Target, a KH domain-containing protein from Acidimicrobiaceae bacterium (possibly one domain of it): MSDEQDFNTVEPEPTQAINLLTYLGHSMVSANEAVEVEWTRTGNTVKFTVYVPSADMGKVIGKGGRIANAIRTLVRVAGAKDGVETSVEFSEAR

Starting nanobody, numbered sequentially along the chain: QVQLVESGGGLVQTGGSLRLSCAASGRTSSVYSMGWFRQAPGKEREFVSSIRLRSGLTFYANSVKGRFTISRDNAKNTVYLQMNSLKAEDTAVYYCAAGTNRGVVGLTPGRADYWGQGTQVTVSS

Predicted starting complex, target first:
């Protein structure tokens, strides 16, 4: 059994939240490569940043922020399955 | 340092299959994502597929969904790309890439820290 060349497997990832947020982001913006998702973890809180092309930002935010808030609610439910609290920020693509 | 070595490329008929392998060595514990890009002559390098090594989450370019499957063998520090139903437009040099930023979900050319030398895939009719 190789042990010193193994990939990094010791840190748990918020897999349910990652999968859901990535799916939602790609569903609202037409190409996989147009949307990037990053996350950081501090304690029991995972902060997601979703980078969206500026032309598509209105679709992701929605009128009065309603779409963004719906996304945050769904990700919070998925985050609970991962055992974490979540926050989701939307930013213009780099 | 991480070294990536691709293998499995070759010449295949339209409709055929190939399986690419990418073996990682060195400080592989720092790698969180691996994946594949391809570049045809005169075209820009394009994303094909990636996998998050810890969780197994996979991502695919739309042009390959349903035909290509990425997988991993973490014990061997190796990822695979099973390419089925190959088309002429799949002809390219295929590059393995690795990302070391834990927090970056996908793999893009700007977020890939290590690259292999490439393996040629040629699909003839």
């Amino acid at each position: 059994m190789s042990d010193e060349q193994d990939f990094n497997t010791v840190e748990p990832e918020p897999t349910q939240a990652i999968n859901l947020l990535t799916y939602l982001g790609h569903s609202m913006v037409s190409a996989n490569e147009a949307v990037e998702v990053e996350w950081t973890r501090t304690g029991n809180t995972v902060k997601f940043t979703v980078y969206v092309p500026s032309a598509d930002m209105g679709k992701v935010i929605g009128k009065g922020g309603r779409i963004a808030n719906a996304i945050r609610t769904l990700v919070r439910v998925a985050g609970a399955k991962d055992g974490v609290e979540t926050s989701v920020e939307f930013s213009e693509a780099r | 340092q991480v070294q990536l070595v691709e293998s499995g490329g070759g010449l295949v008929q339209t409709g055929g299959s190939l399986r690419l392998s990418c073996a990682a060595s060195g400080r592989t514990s720092s790698v969180y994502s691996m994946g594949w890009f391809r570049q045809a002559p005169g075209k820009e390098r394009e994303f094909v597929s990636s996998i998050r090594l810890r969780s197994g989450l996979t991502f695919y370019a739309n042009s390959v969904k349903g035909r290509f499957t990425i997988s991993r063998d973490n014990a061997k520090n190796t990822v695979y790309l099973q390419m089925n139903s190959l088309k002429a437009e799949d002809t390219a040099v295929y590059y393995c890439a690795a990302g070391t930023n834990r927090g970056v979900v996908g793999l893009t050319p700007g977020r890939a820290d290590y690259w292999g030398q490439g393996t040629q895939v040629t699909v003839s009719s």

Both the structures and the verdicts on binding below were computed from modelled interfaces; none of them was measured.

## Candidate 1: Positions 32, 102, 105 and 111

This candidate combined four mutations: phenylalanine in place of Tyr32, leucine in place of Arg102, phenylalanine in place of Val105 and proline in place of Arg111. In the parent sequence, Tyr32 made only marginal contact with the target's Glu13. Arg102 formed a salt bridge with Glu11 and lay against Trp39, Val105 paired backbone to backbone with Val37 and touched Ile18, and Arg111 formed salt bridges with Glu36 and Glu38.

The set was predicted to be damaging, and the parent sequence was kept. The model was too unsure of the new pose to read contacts from it. Losing two positive charges that faced acidic target residues may have contributed, though the four mutations cannot be separated.

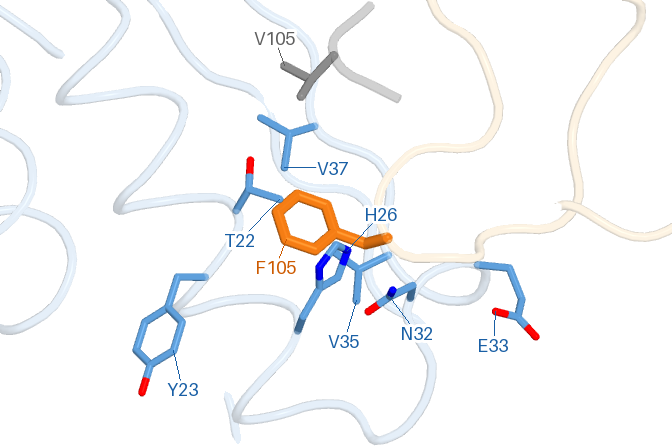
Phenylalanine in place of Val105 (old side chain gray, new one orange), laid onto the parent pose near the target's Thr22, Val35 and Val37 (blue). These views use one predicted model apiece and draw its polar contacts as dashes; the discussion ignores those that don't recur across predictions.

## Candidate 2: Positions 103 and 108

Lysine in place of Gly103 was paired with serine in place of Thr108. Gly103 had shared a backbone-to-backbone hydrogen bond with the target's Trp39, and Thr108 had rested against Glu36.

The pair was predicted to be tolerated, with no real change in rank, so the parent sequence stayed. Lys103 kept the backbone bond, touched Trp39 and added a salt bridge with Glu11, while Ser108 hydrogen-bonded to Glu36. Val105, however, lost its contact with Val37, which may have offset those additions.

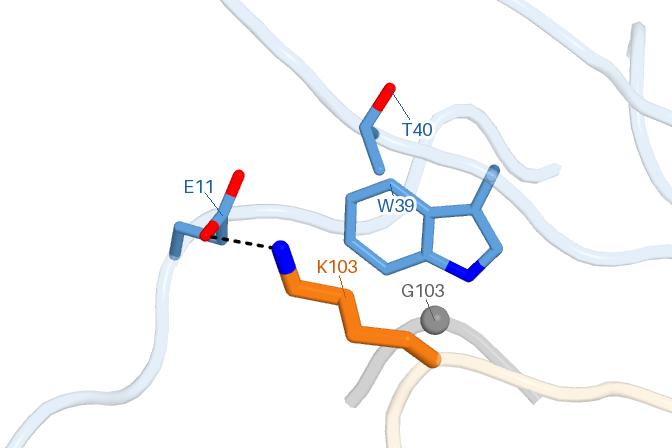
Lysine in place of Gly103, with the target's Glu11, Trp39 and Thr40.

## Candidate 3: Position 104

The single mutation was threonine in place of Val104, a CDR3 residue that had leaned on the target's Glu38.

Predicted rank was essentially unchanged, and the parent sequence was kept. Thr104 made only light contact with Val37 and Glu38. The two side chains are similar in size, which probably explains why the swap mattered so little.

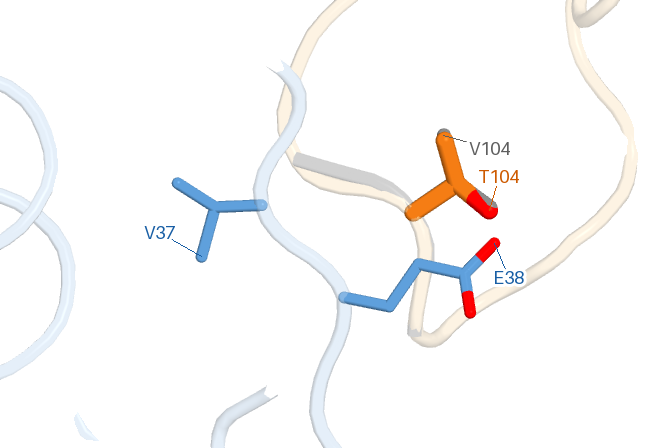
Threonine in place of Val104, with the target's Val37 and Glu38.

## Candidate 4: Position 108

Here serine in place of Thr108 was tried alone. The threonine had touched the target's Glu36 without a hydrogen bond.

The mutation was predicted to be tolerated, neither gaining nor losing rank, and the parent sequence remained. Ser108 hydrogen-bonded to Glu36. Elsewhere, Val105 picked up Thr22 while Leu57 let go of Thr15, so the contacts were exchanged more than improved.

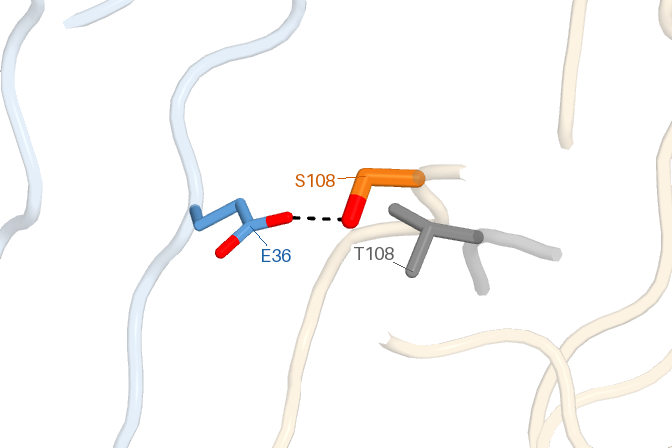
Serine in place of Thr108, with the target's Glu36.

## Candidate 5: Positions 29, 57, 103 and 108

Four mutations came together: phenylalanine in place of Ser29, asparagine in place of Leu57, serine in place of Gly103 and proline in place of Thr108. Ser29 had no stable contact. Leu57 sat against the target's Thr15, Ile18 and Asn19, Gly103 held its backbone bond to Trp39, and Thr108 touched Glu36.

A predicted loss followed, and the parent sequence was not replaced. No reliable new contacts could be read. Proline's rigidity may have disturbed CDR3, but nothing here isolates it.

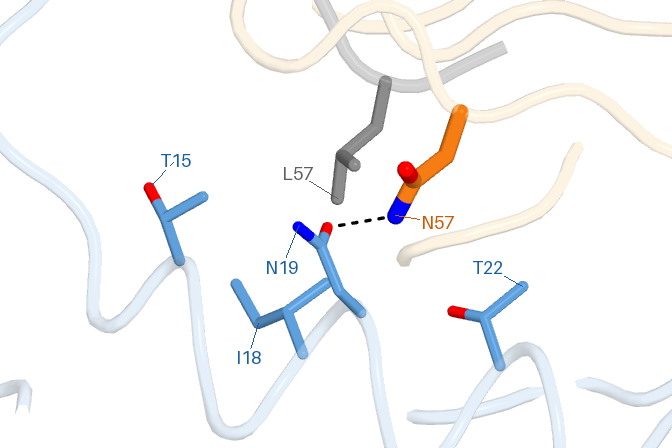
Asparagine in place of Leu57, with the target's Thr15, Ile18, Asn19 and Thr22.

## Candidate 6: Position 103

Tyrosine in place of Gly103 was tested by itself, at the position whose backbone was bonded to that of the target's Trp39.

Computed rank held level with the parent sequence, which was retained. Tyr103 preserved the backbone bond and laid its ring against Trp39, and Arg54 gained contact with Phe7. An aromatic side chain plausibly suits a tryptophan neighbor, yet the added contact brought no predicted gain.

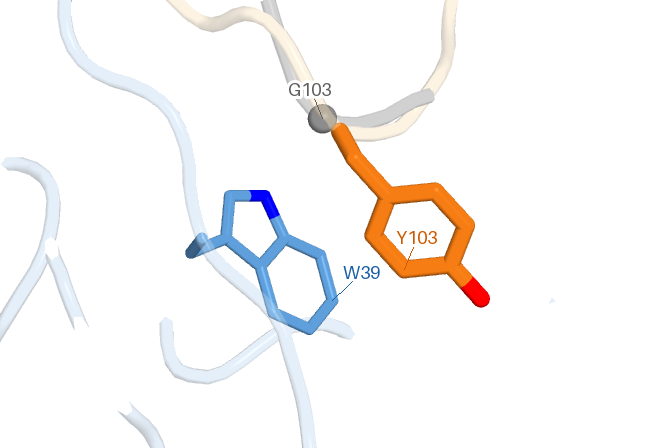
Tyrosine in place of Gly103, with the target's Trp39.

## Candidate 7: Positions 28, 54, 103 and 111

This set held tyrosine in place of Thr28, valine in place of Arg54, alanine in place of Gly103 and threonine in place of Arg111. Thr28 had no lasting contact, Arg54 touched the target's Val10, and Gly103 was bonded to Trp39 through its backbone. Arg111 bridged Glu36 and Glu38, although the target's Arg94, a like charge, was nearby.

The candidate ranked lower by prediction, leaving the parent sequence in place. Its pose was not trustworthy enough to interpret. Threonine cannot replace the positive charge of Arg111, a likely but unproven contributor.

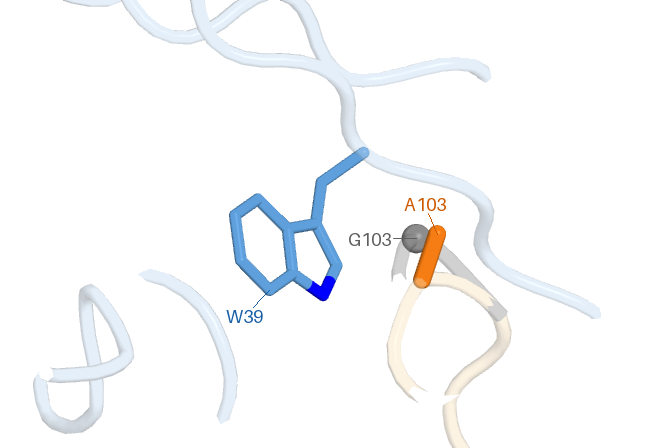
Alanine in place of Gly103, with the target's Trp39.

## Candidate 8: Positions 53, 57, 103 and 105

The mutations were tryptophan in place of Leu53, asparagine in place of Leu57, asparagine in place of Gly103 and isoleucine in place of Val105. Leu53 had no steady target contact. Leu57 lay on Thr15, Ile18 and Asn19, Gly103 was bonded to Trp39, and Val105 paired with Val37 while touching Ile18.

Together they were predicted to be damaging, and the parent sequence carried on. With the new pose unclear, blame cannot be assigned; the larger side chains at 53 and 105 may have fitted poorly.

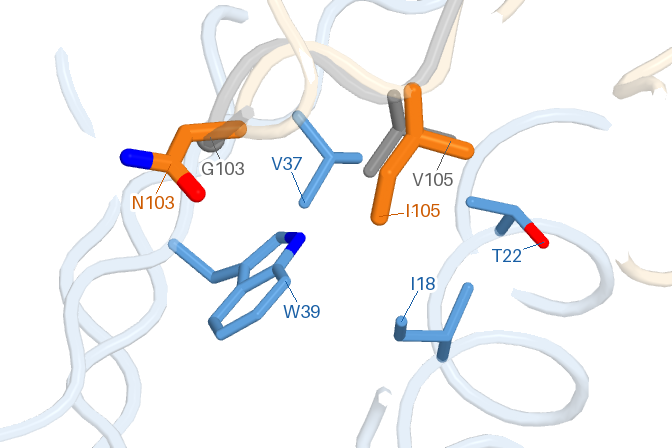
Isoleucine in place of Val105 and asparagine in place of Gly103, with the target's Ile18, Thr22, Val37 and Trp39.

## Candidate 9: Positions 29, 103, 105 and 111

Asparagine in place of Ser29, tyrosine in place of Gly103, arginine in place of Val105 and tyrosine in place of Arg111 were combined. Ser29 had been idle and Gly103 bonded to the target's Trp39. Val105 had paired with Val37 and touched Ile18, while Arg111 had bridged Glu36 and Glu38.

The model gave a predicted loss, so the parent sequence stood. It did not settle on a dependable pose. Placing a charged arginine where valine had met nonpolar side chains may have been costly, though three other mutations came with it.

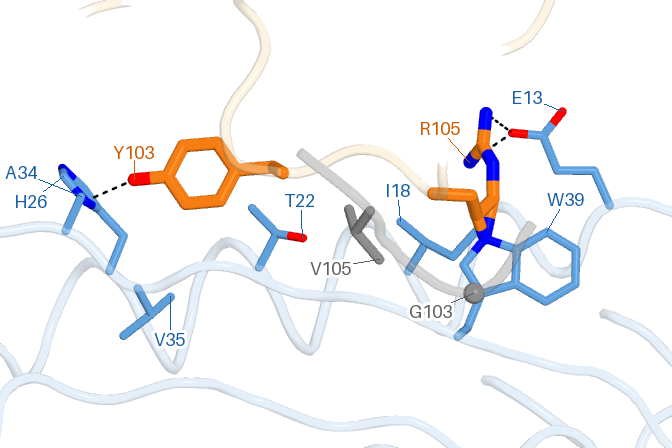
Arginine in place of Val105 and tyrosine in place of Gly103, with the target's Ile18, Val35 and Trp39 among the residues drawn.

## Candidate 10: Positions 28, 29, 31 and 54

This candidate carried valine in place of Thr28, glycine in place of Ser29, arginine in place of Val31 and serine in place of Arg54. The three CDR1 residues had no steady contact with the target; Arg54 had touched its Val10.

It ranked lower by prediction, and the parent sequence was unchanged. The new arrangement was too uncertain to describe, and the old contacts do not explain the loss.

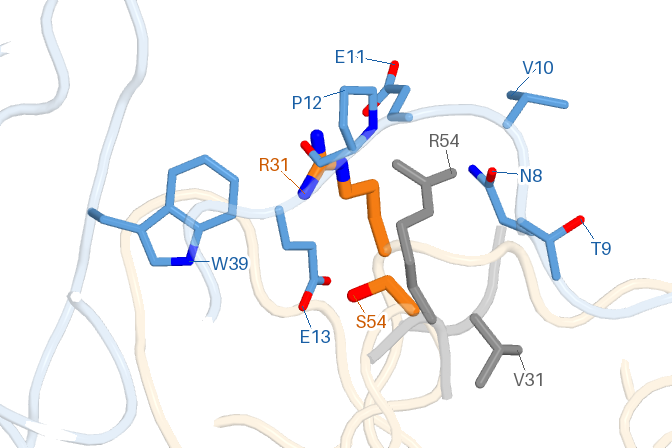
Arginine in place of Val31 and serine in place of Arg54, laid onto the parent pose, with the target's Thr9, Val10 and Glu13 among the residues drawn.

## Candidate 11: Position 54

Serine in place of Arg54 was now tried alone. The arginine had rested on the target's Val10.

This mutation was predicted to be advantageous and was carried forward into a new parent sequence. Ser54 touched Thr9 instead, and Leu57 lost its contact with Ile18. Those small shifts do not account for the gain.

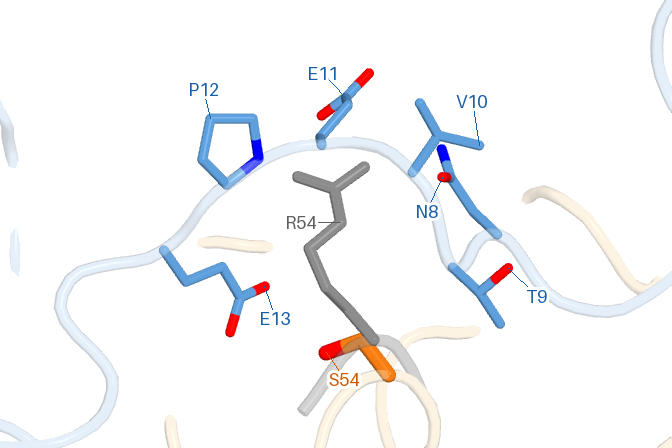
Serine in place of Arg54, with the target's Thr9, Val10 and Glu13 among the residues drawn.

## Candidate 12: Positions 103 and 106

Asparagine in place of Gly103 was joined by proline in place of Gly106. Gly103 had its backbone bond to the target's Trp39, and Gly106 only grazed Val37.

A predicted gain made this pair part of the parent sequence. Asn103 kept the backbone bond, and its side chain added hydrogen bonds to Trp39. Pro106 lightly met Ala34, Val35 and Glu36. Ser55 gained a hydrogen bond to Glu13, while Arg102 lost contacts with Pro12 and Trp39. Proline may have helped by stiffening the loop, but the two mutations were not separated.

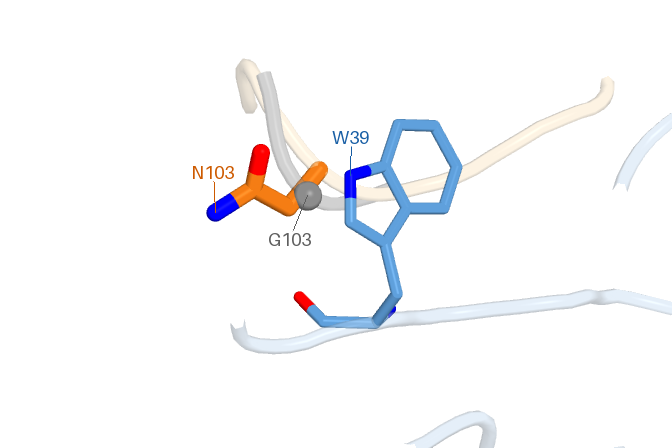
Asparagine in place of Gly103, with the target's Trp39.

## Candidate 13: Positions 55, 104, 108 and 111

Threonine in place of Ser55, leucine in place of Val104, phenylalanine in place of Thr108 and proline in place of Arg111 formed the next set. Ser55 had hydrogen-bonded to the target's Glu13, Val104 had touched Glu38, Thr108 had hydrogen-bonded to Glu36, and Arg111 had bridged Glu36 and Glu38.

The predicted loss was large, and the parent sequence was kept. No new contacts could be trusted. Removing Arg111's charge beside two glutamates is one plausible cause among four mutations.

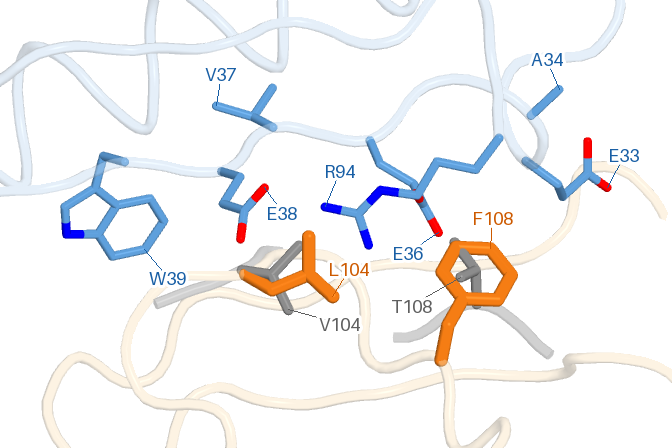
Leucine in place of Val104 and phenylalanine in place of Thr108, with the target's Glu36, Val37 and Glu38 among the residues drawn.

## Candidate 14: Positions 31, 52, 103 and 111

The mutations were serine in place of Val31, asparagine in place of Arg52, arginine in place of Asn103 and leucine in place of Arg111. Val31 had no steady contact. Arg52 had a salt bridge with the target's Glu13 and touched Trp39, Asn103 was hydrogen-bonded to Trp39, and Arg111 bridged Glu36 and Glu38.

By prediction this was severely damaging, and it ranked far below the parent sequence, which stayed. The pose could not be resolved with confidence. The loss of two arginines that had faced glutamates probably contributed.

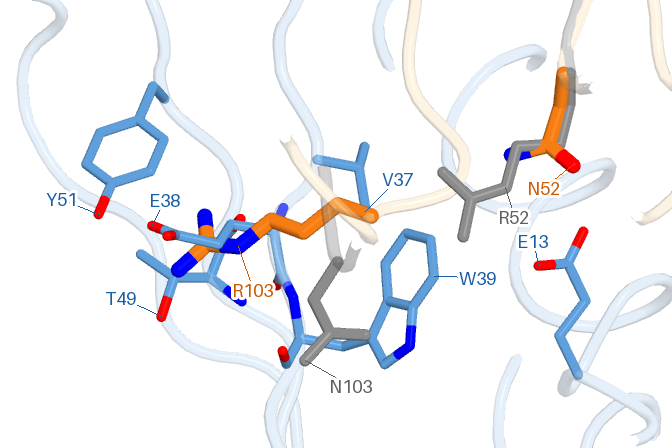
Arginine in place of Asn103 and asparagine in place of Arg52, laid onto the parent pose, with the target's Glu13, Glu38 and Trp39 among the residues drawn.

## Candidate 15: Positions 54 and 103

Aspartate in place of Ser54 was combined with glutamate in place of Asn103. Ser54 had by now hydrogen-bonded to the target's Glu13, and Asn103 had bonded to Trp39 through both backbone and side chain.

The pair ranked lower by prediction, and the parent sequence held. The modelled pose shifted, Asp54 came close to Glu13, and Glu103 kept only the backbone bond and contact with Trp39. Repulsion between like charges at Glu13 is a reasonable inference.

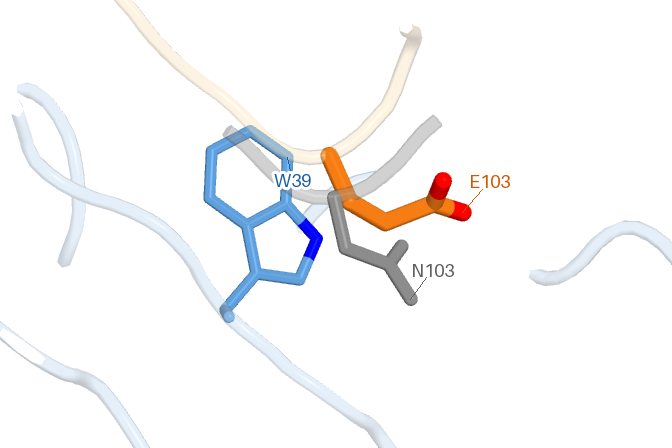
Glutamate in place of Asn103, with the target's Trp39.

## Candidate 16: Position 54

Arginine in place of Ser54 restored the starting residue in the newer parent sequence, where the serine had hydrogen-bonded to the target's Glu13.

It was predicted to be tolerated, with rank about equal, so the parent sequence did not change. Arg54's side chain hydrogen-bonded to the backbone of Val10 and Glu11 instead. One set of polar contacts seems to have stood in for another.

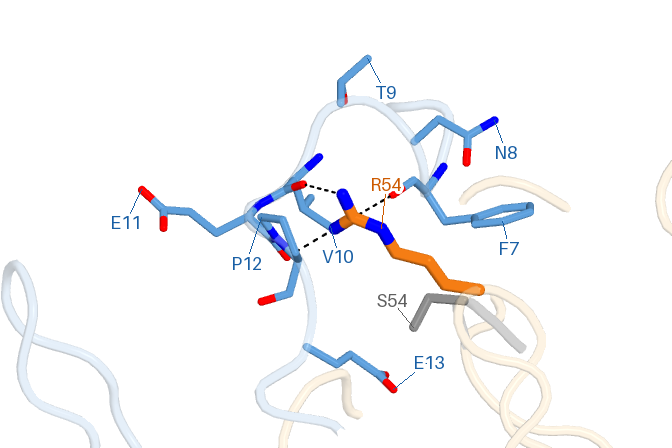
Arginine in place of Ser54, with the target's Val10, Glu11 and Glu13 among the residues drawn.

## Candidate 17: Positions 54, 57, 103 and 106

This set placed arginine in place of Ser54, asparagine in place of Leu57, glycine in place of Asn103 and glutamine in place of Pro106. Ser54 had bonded to the target's Glu13, Leu57 had touched Thr15, Ile18 and Asn19, Asn103 had bonded to Trp39, and Pro106 had brushed Ala34, Val35 and Glu36.

A large predicted loss left the parent sequence in place. Arg54 now hydrogen-bonded to Asn8 and Asn57 to Asn19, Gly103 kept its backbone bond, and Gln106 barely met His26. Arg111 lost its salt bridge with Glu36, which may be part of the reason.

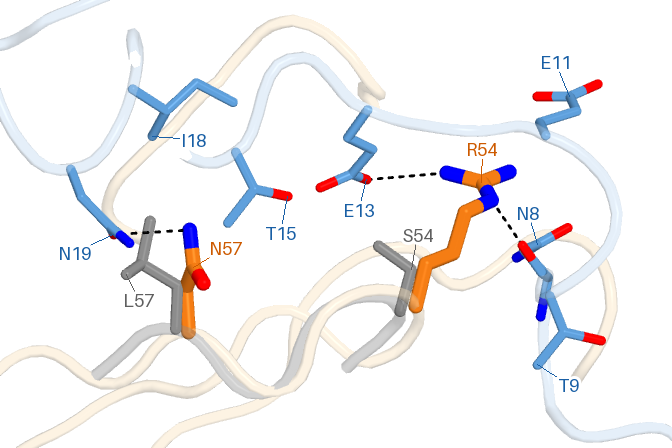
Arginine in place of Ser54 and asparagine in place of Leu57, with the target's Asn8, Glu13, Ile18 and Asn19 among the residues drawn.

## Candidate 18: Positions 57, 101, 103 and 109

The mutations were asparagine in place of Leu57, alanine in place of Asn101, glycine in place of Asn103 and glutamate in place of Pro109. Leu57 had touched the target's Thr15, Ile18 and Asn19, Asn101 had grazed Glu38, Asn103 had bonded to Trp39 through backbone and side chain, and Pro109 had no steady contact.

Together they were predicted to be advantageous and became the parent sequence. Asn57 hydrogen-bonded to Asn19, and Gly103 kept the backbone bond alone; positions 101 and 109 had no steady contact. The contacts do not explain the gain, since more were lost than made.

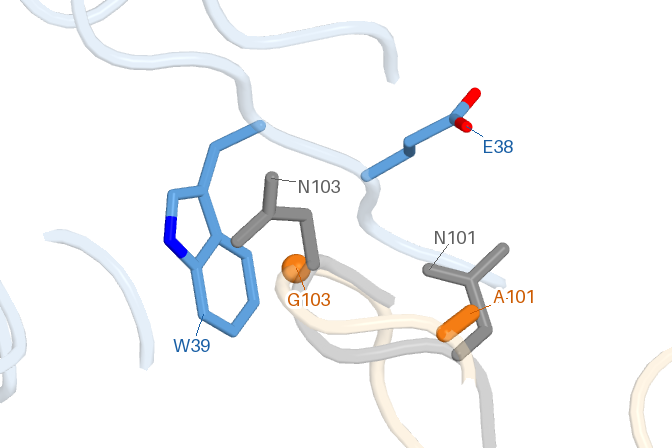
Glycine in place of Asn103 and alanine in place of Asn101, with the target's Glu38 and Trp39.

## The overall best

Candidate 18 was the best overall, predicted to rank far above the starting nanobody, with moderate confidence in its modelled interface: QVQLVESGGGLVQTGGSLRLSCAASGRTSSVYSMGWFRQAPGKEREFVSSIRLSSGNTFYANSVKGRFTISRDNAKNTVYLQMNSLKAEDTAVYYCAAGTARGVVPLTEGRADYWGQGTQVTVSS

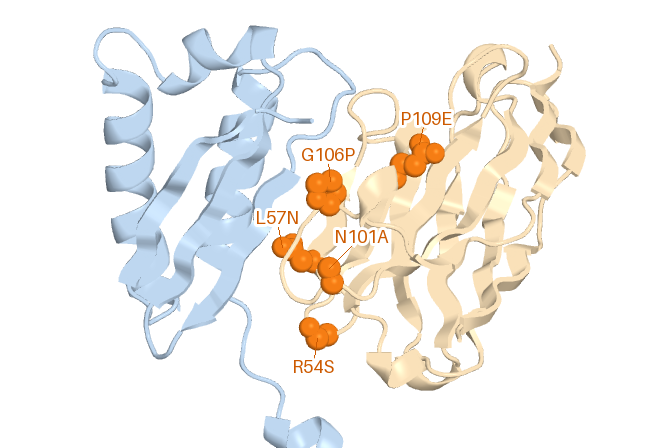
The whole final complex, with the target pale blue, the binder pale orange and the side chains that differ from the start shown as orange spheres.

## What this target wants from a binder

The predictions favored positive charge opposite the target's acidic residues. Arg52 faced Glu13, and Arg111 faced Glu36 and Glu38. Every replacement of either arginine fell in a losing group, though never alone.

In CDR3, position 103 relied on its backbone bond to Trp39. Tyrosine was tolerated there alone, and lysine alongside a second mutation, so the side chain seemed flexible; glutamate appeared only in a losing pair. Val105 paired with Val37 through its backbone, and phenylalanine, isoleucine and arginine there all sat in losing groups, so a small nonpolar residue looks prudent. Position 108 accepted threonine or serine near Glu36. Proline at 106 arrived with a gain, but its separate effect is unknown.

In CDR2, small polar residues suited positions 54 and 55 near Glu13. Serine at 54 brought a gain alone, although arginine later did equally well; aspartate, a like charge, is best avoided. Asparagine at 57 can reach Asn19, but it appeared in both losing and winning groups, so its value remains open.